# Side-chain requirements of a minibinder against HigA

The starting design was a helical minibinder of 81 residues, modelled against HigA, a bacterial antitoxin.

Target sequence: MARPAIHPGEILADELNELGISASELARSLHIPTNRITQILKGQRGITADTALRLGRWFGTGAELWLNLQKTYELRLAQELAGEEIKKTIQPRSSINNQPLVQV

Starting binder sequence: SEEDARLVRDGVERVIERAVQIIREAGEVLNDEELVAKARRIAEALLKELQAELGEEIFPDYLFDVALEPTILKVVRIVKE

The binder lay against HigA mainly through its third helix. Pro70, Ile72 and Leu73 met a hydrophobic patch comprising target Ile11, Leu65, Trp66 and Leu69, flanked by a hydrogen bond from binder Glu69 and salt bridges from binder Arg77. The second helix touched the target loop at Gly60 and Thr61.

All structures and outcomes here were computed, and none was tested by experiment. Each variant was built from the best design so far, termed the reference, and its mutations were kept only if it became the new reference. Residues belong to the binder unless assigned to the target.

## 1. Asp32→Ser, Asp65→Asn, Ile72→Val and Leu73→Asn

Asp32 rested on target Gly60, Asp65 grazed target Thr72, Ile72 met target Leu65, and Leu73 covered target Glu15, Leu65 and Trp66. For predicted binding, these mutations were highly detrimental. No reliable pose emerged. A polar amide at 73 and a shorter side chain at 72 plausibly left the hydrophobic patch poorly covered.

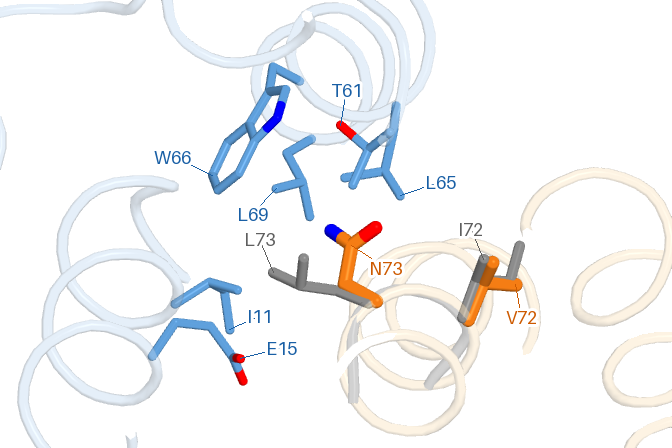
Leu73→Asn and Ile72→Val laid onto the reference pose near target Leu65 and Trp66, with old side chains gray, new ones orange and target residues blue. In every panel, a dashed line is a polar contact in that particular model; the discussion ignores those that don't recur across predictions.

## 2. Arg40→Gln, Pro70→Leu, Ile72→Tyr and Leu73→Phe

Arg40 brushed target Asn68 and Pro70 sat on target Ile11 and Leu69, beside the hydrophobic pair at 72 and 73. The variant's predicted binding underperformed the reference. Phe73 additionally reached target Phe59 and Thr61, and Lys74 gained salt bridges, but Leu70 hardly met target Ile11 and Arg77 lost some packing. The pose shifted, perhaps to accommodate the adjacent aromatic rings.

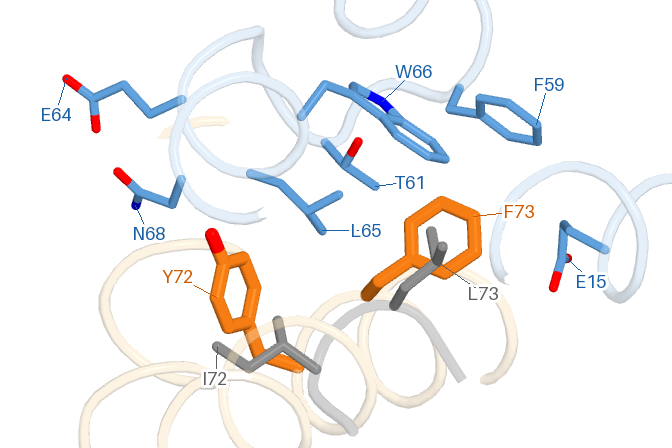
Leu73→Phe and Ile72→Tyr near target Phe59, Thr61, Leu65 and Trp66.

## 3. Leu63→Lys and Arg77→Met

Leu63 lay against target Arg3, while Arg77 formed salt bridges with target Glu15 and Glu18 and touched target Leu19. The two mutations greatly weakened predicted binding. The binder could no longer be placed with confidence. Methionine cannot pair with carboxylates, and lysine would bring positive charge beside an arginine, so either mutation could have been responsible.

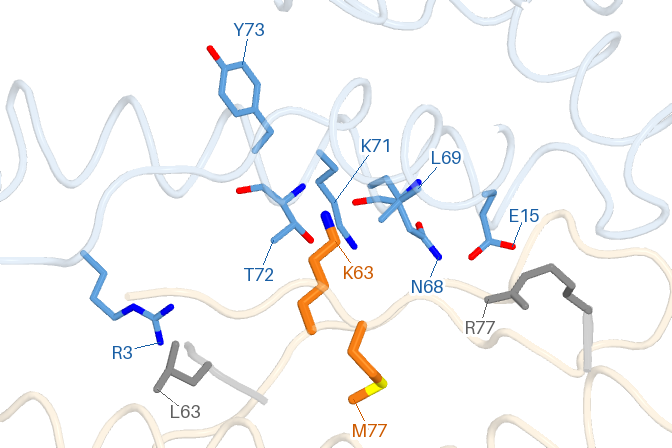
Arg77→Met and Leu63→Lys laid onto the reference pose, with target Arg3 and Glu15 among the residues drawn.

## 4. Asp32→Ser, Glu69→Asp, Leu73→Asn and Lys74→Met

Besides repeating two earlier mutations, this variant altered Lys74, which skimmed target Glu15, and Glu69, which lay along target Leu65 and Leu69 and hydrogen-bonded to target Asn68. The binder was expected to bind far less tightly. Again its placement was uncertain. Asn73 remained a suspect, and the shorter Asp69 may have fallen short of its partner.

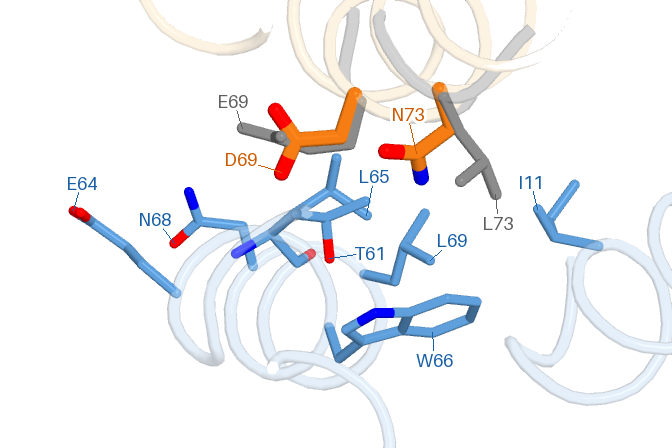
Glu69→Asp and Leu73→Asn laid onto the reference pose near target Leu65, Trp66 and Asn68.

## 5. Val36→Thr and Pro70→Tyr

Val36 contacted target Thr61, and Pro70 contacted target Ile11 and Leu69. Predicted affinity improved greatly, and this variant became the reference.

Thr36 kept its contact and added a hydrogen bond to the backbone of target Gly60, while Tyr70 lay on target Ile11. Lys74 now bridged to target Asp14 and Glu15, and Leu73 exchanged target Leu65 for Phe59. Threonine offers a hydroxyl on a valine-like shape, and replacing proline restores a backbone hydrogen-bond donor that may have steadied the helix. Either or both could explain the gain.

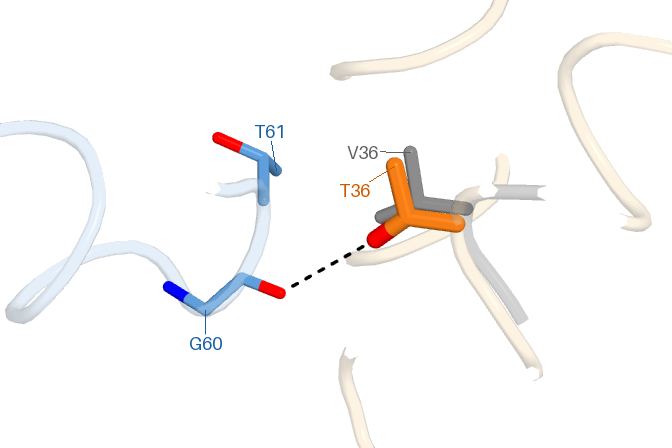
Val36→Thr beside target Gly60 and Thr61.

## 6. Pro60→Trp and Tyr70→His

Pro60, in a loop, touched target Met1, and Tyr70 covered target Ile11. The predicted outlook for binding was negative. Trp60 lay against target Arg3, and His70 kept target Ile11 while adding a hydrogen bond to target Asp14. That bond may not have repaid the loss of the larger ring or of proline's restraint on the loop.

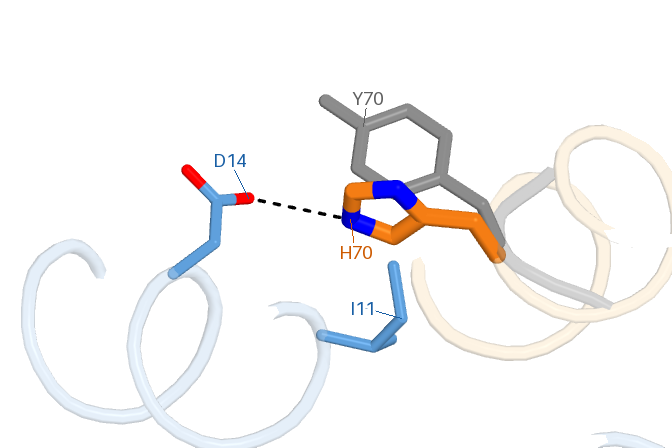
Tyr70→His beside target Ile11 and Asp14.

## 7. Asp4→Glu and Leu63→Ile

Asp4, in the first helix, grazed target Arg3, on which Leu63 also rested. As far as predicted binding went, the pair was neutral, and the reference stood. Both contacts persisted, as might be expected of conservative exchanges. Tyr62 gained hydrogen bonds to target Arg76 and the backbone of target Arg3, without evident benefit.

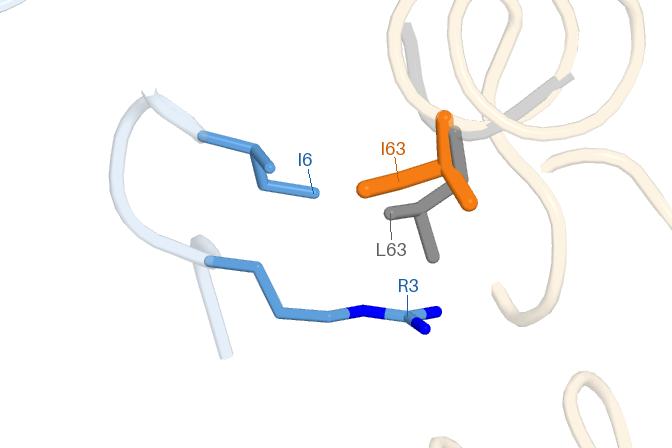
Leu63→Ile near target Arg3 and Ile6.

## 8. Leu63→Ile and Ile72→Met

Leu63 contacted target Arg3, and Ile72 sat against target Leu65. This variant's modelled binding fell below that of the reference. Ile63 behaved as before, but Met72 made only a glancing contact, and Asp32 left target Gly60. Since Ile63 had just been tolerated, the likelier cause was flexible methionine fitting less snugly than branched isoleucine.

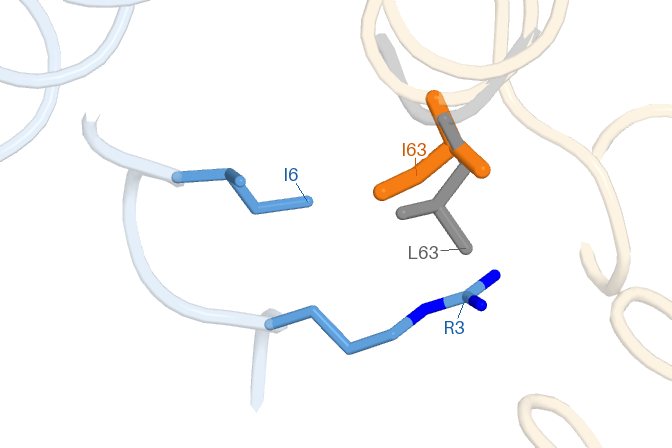
Leu63→Ile with target Arg3 and Ile6.

## 9. Asp32→Asn, Arg40→Leu, Tyr62→Leu and Leu73→Tyr

Tyr62 lay across target Ile6, Thr72 and Arg76 and hydrogen-bonded to the Ile6 backbone. Leu73 covered target Glu15, Phe59 and Trp66, Asp32 met target Gly60, and Arg40 brushed target Leu65 and Asn68. The mutations sharply weakened predicted binding. No dependable pose remained. Leu62 lacked both ring and hydroxyl, and Tyr73 may have been too bulky for its site.

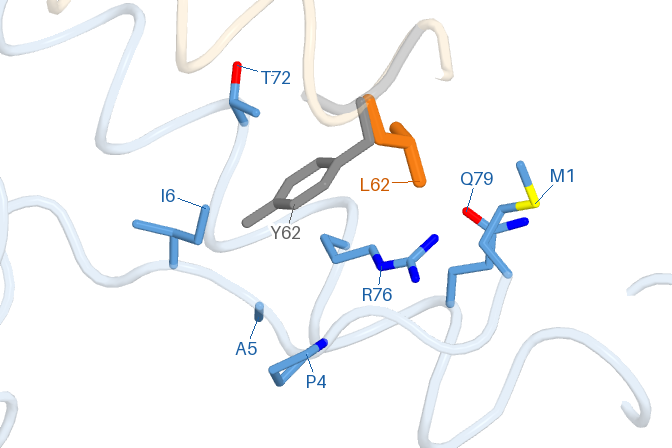
Tyr62→Leu laid onto the reference pose near target Ile6, Thr72 and Arg76.

## 10. Pro60→Tyr, Tyr62→Gln, Leu73→Gln and Lys80→Met

Pro60 touched target Met1 and Lys80 skimmed target Phe59 and Gly60, while Tyr62 and Leu73 held their broad contacts. With these mutations, the binder was expected to bind much less tightly. Gln62 hydrogen-bonded to target Arg76 but lost target Ile6 and Thr72, and Gln73 hydrogen-bonded to target Thr61 but lost target Trp66. The new polar bonds were apparently poor substitutes for nonpolar packing.

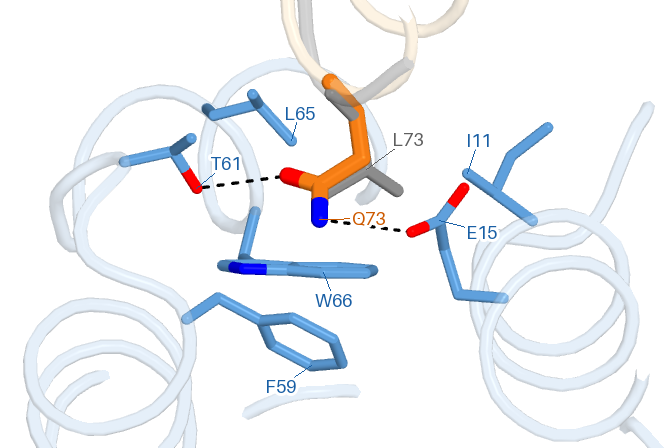
Leu73→Gln near target Phe59, Thr61 and Trp66.

## 11. Asp32→Thr, Pro60→Glu, Asp65→Val and Leu73→Met

The original residues met target Gly60, Met1, Thr72 (lightly) and the patch around target Trp66, respectively. Predicted affinity was greatly diminished. Glu60 formed a salt bridge with target Arg76, Val65 settled on target Thr72, and Met73 added target Leu65. Thr36 lost its hydrogen bond to the target backbone, but the contacts hardly explained so large a decline.

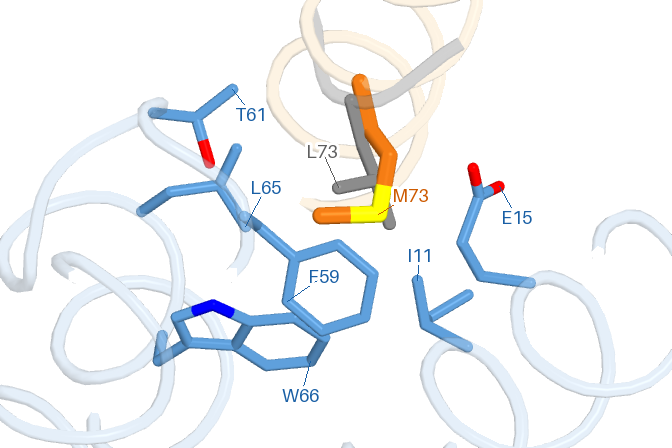
Leu73→Met near target Phe59, Leu65 and Trp66.

## 12. Leu63→Ile and Asp65→Asn

Leu63 rested on target Arg3, and Asp65 scarcely reached target Thr72. The predicted outlook for binding was neutral, leaving the reference in place. Asn65 sat more closely on target Thr72, whereas Ile63 only brushed target Arg3 and Ile6. The charge at 65 thus seemed dispensable, which made Asn65 an unlikely cause of the first variant's result.

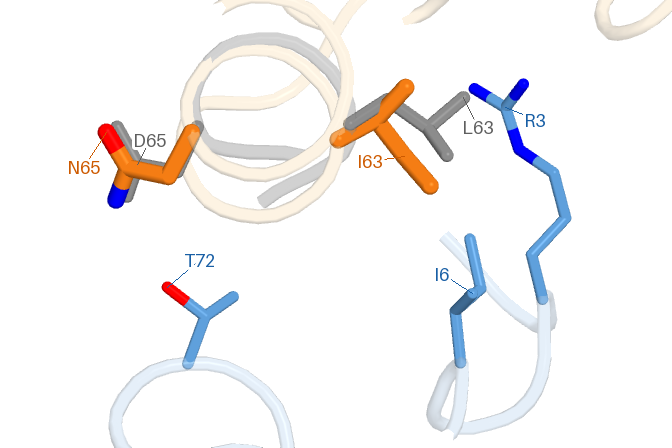
Leu63→Ile and Asp65→Asn near target Arg3, Ile6 and Thr72.

## 13. Thr36→Tyr, Arg40→Tyr, Ile58→Gln and Leu63→Glu

Thr36 hydrogen-bonded to the backbone of target Gly60, and Arg40 grazed target Leu65 and Asn68. The Ile58 backbone hydrogen-bonded to target Arg3, which Leu63 also touched. For predicted binding, the combination was detrimental. Tyr36 still met target Thr61 and Glu63 formed a salt bridge with target Arg3, but the hydrogen bonds at 36 and 58 disappeared. Their loss may have outweighed the new ion pair.

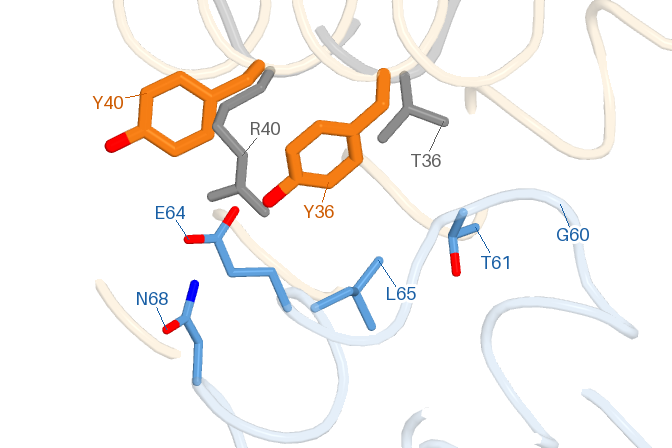
Thr36→Tyr and Arg40→Tyr near target Gly60, Thr61, Leu65 and Asn68.

## 14. Leu63→Glu and Lys74→Arg

Leu63 contacted target Arg3, and Lys74 bridged to target Asp14 and Glu15. The variant's computed binding underperformed the reference. Glu63 made no salt bridge this time, and Arg74 only skimmed target Glu15 and Glu18. Positive charge alone therefore seemed insufficient at 74, where lysine's geometry may fit better, although Glu63 could also have contributed.

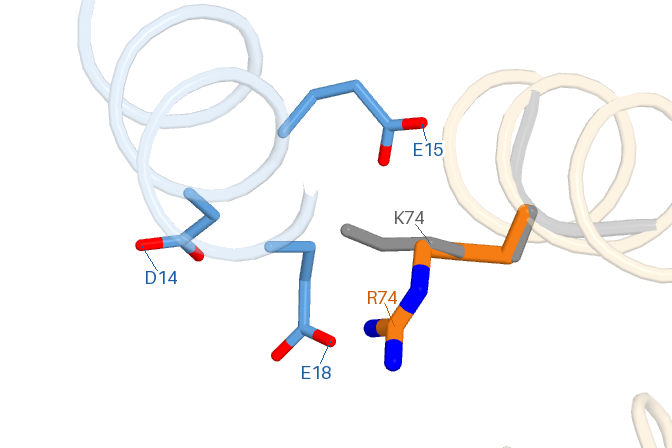
Lys74→Arg near target Asp14, Glu15 and Glu18.

## 15. Asp32→Gly, Tyr62→Glu, Tyr70→Trp and Lys74→Glu

Asp32 met target Gly60, Tyr62 spanned target Ile6, Thr72 and Arg76, Tyr70 covered target Ile11, and Lys74 paired with target Asp14 and Glu15. Together the mutations severely weakened predicted binding. Trp70 kept target Ile11, but Glu62 retained only target Arg76, now through a salt bridge, and Glu74 faced target Glu15 and Glu18. Charge repulsion, lost packing and the loss of the Thr36 hydrogen bond probably combined.

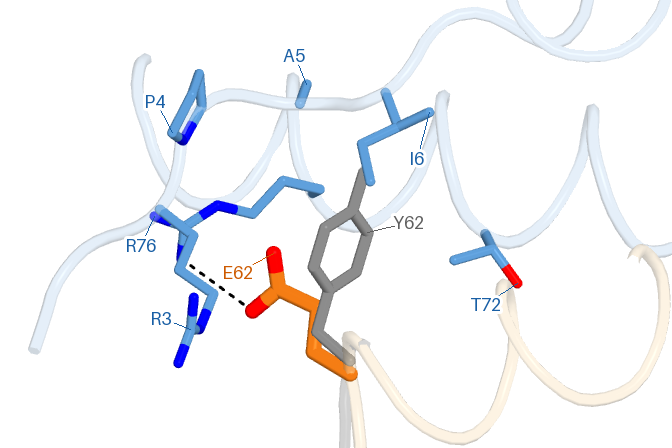
Tyr62→Glu near target Ile6, Thr72 and Arg76.

## 16. Ala5→Glu, Glu44→Arg, Ala45→Ser and Glu81→Gln

Ala5 grazed target Arg3, while Glu44 and Ala45 in the second helix and the terminal Glu81 had no lasting contact with HigA. With these mutations, the binder was expected to bind more tightly, and the variant became the reference. The contacts were essentially unchanged and did not explain the gain. Long-range electrostatics or an effect on the binder's own fold remained possibilities.

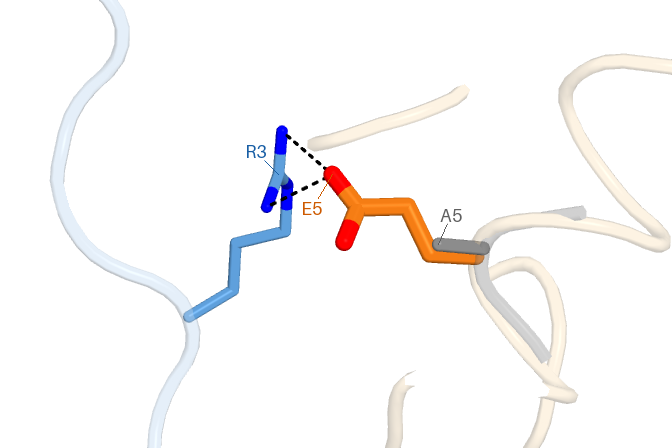
Ala5→Glu near target Arg3.

## 17. Glu69→Ala and Arg77→Tyr

Glu69 hydrogen-bonded to target Asn68, and Arg77 formed salt bridges with target Glu15 and Glu18. Predicted affinity fell far below that of the reference. Ala69 still touched target Leu65 and Leu69, and Tyr77 touched target Leu19, but the polar bonds were gone. Their loss was the probable cause, and a new bridge from Lys74 to target Glu18 did not compensate.

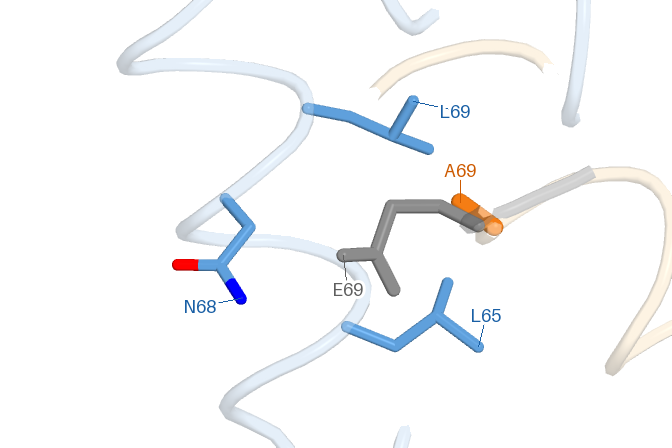
Glu69→Ala near target Leu65, Asn68 and Leu69.

## What HigA wants from a binder

The best design was variant 16, carrying Ala5→Glu, Val36→Thr, Glu44→Arg, Ala45→Ser, Pro70→Tyr and Glu81→Gln. Its interface was modelled with confidence, and its predicted binding far exceeded that of the starting design.

Final binder sequence: SEEDERLVRDGVERVIERAVQIIREAGEVLNDEELTAKARRIARSLLKELQAELGEEIFPDYLFDVALEYTILKVVRIVKQ

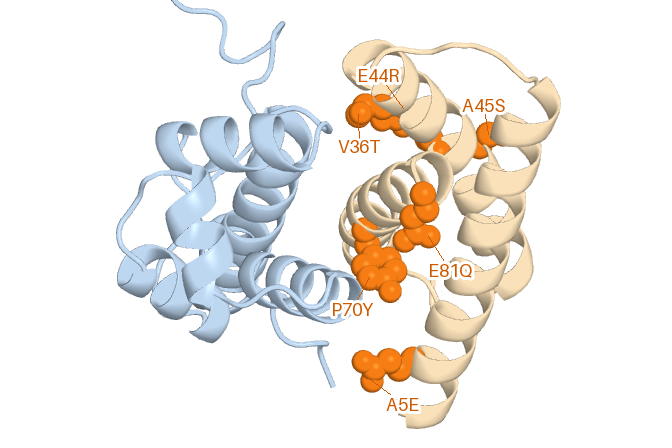
The final complex, with the target pale blue, the binder pale orange and side chains that differ from the start as orange spheres.

Because mutations were always combined, single-position preferences remained inferences. The predictions favored a nonpolar core on the third helix, with Leu73 against target Phe59 and Trp66, Ile72 against target Leu65, and Tyr70 against target Ile11. Tyr62 supplied both a ring and a hydrogen bond at target Ile6, while position 63 accepted leucine or isoleucine.

Around this core, they favored Lys74 and Arg77 opposite target Asp14, Glu15 and Glu18, and a full-length glutamate at 69 to reach target Asn68. Beside the target loop at Gly60, they favored retaining Asp32 and placing a small hydroxyl-bearing residue, threonine, at 36.

The predictions argued against polar or bulkier residues at 73, charge at 63, acid at 74, and removing the ring at 62 or the charge at 77. They likewise disfavored giving up established packing for an additional hydrogen bond or salt bridge.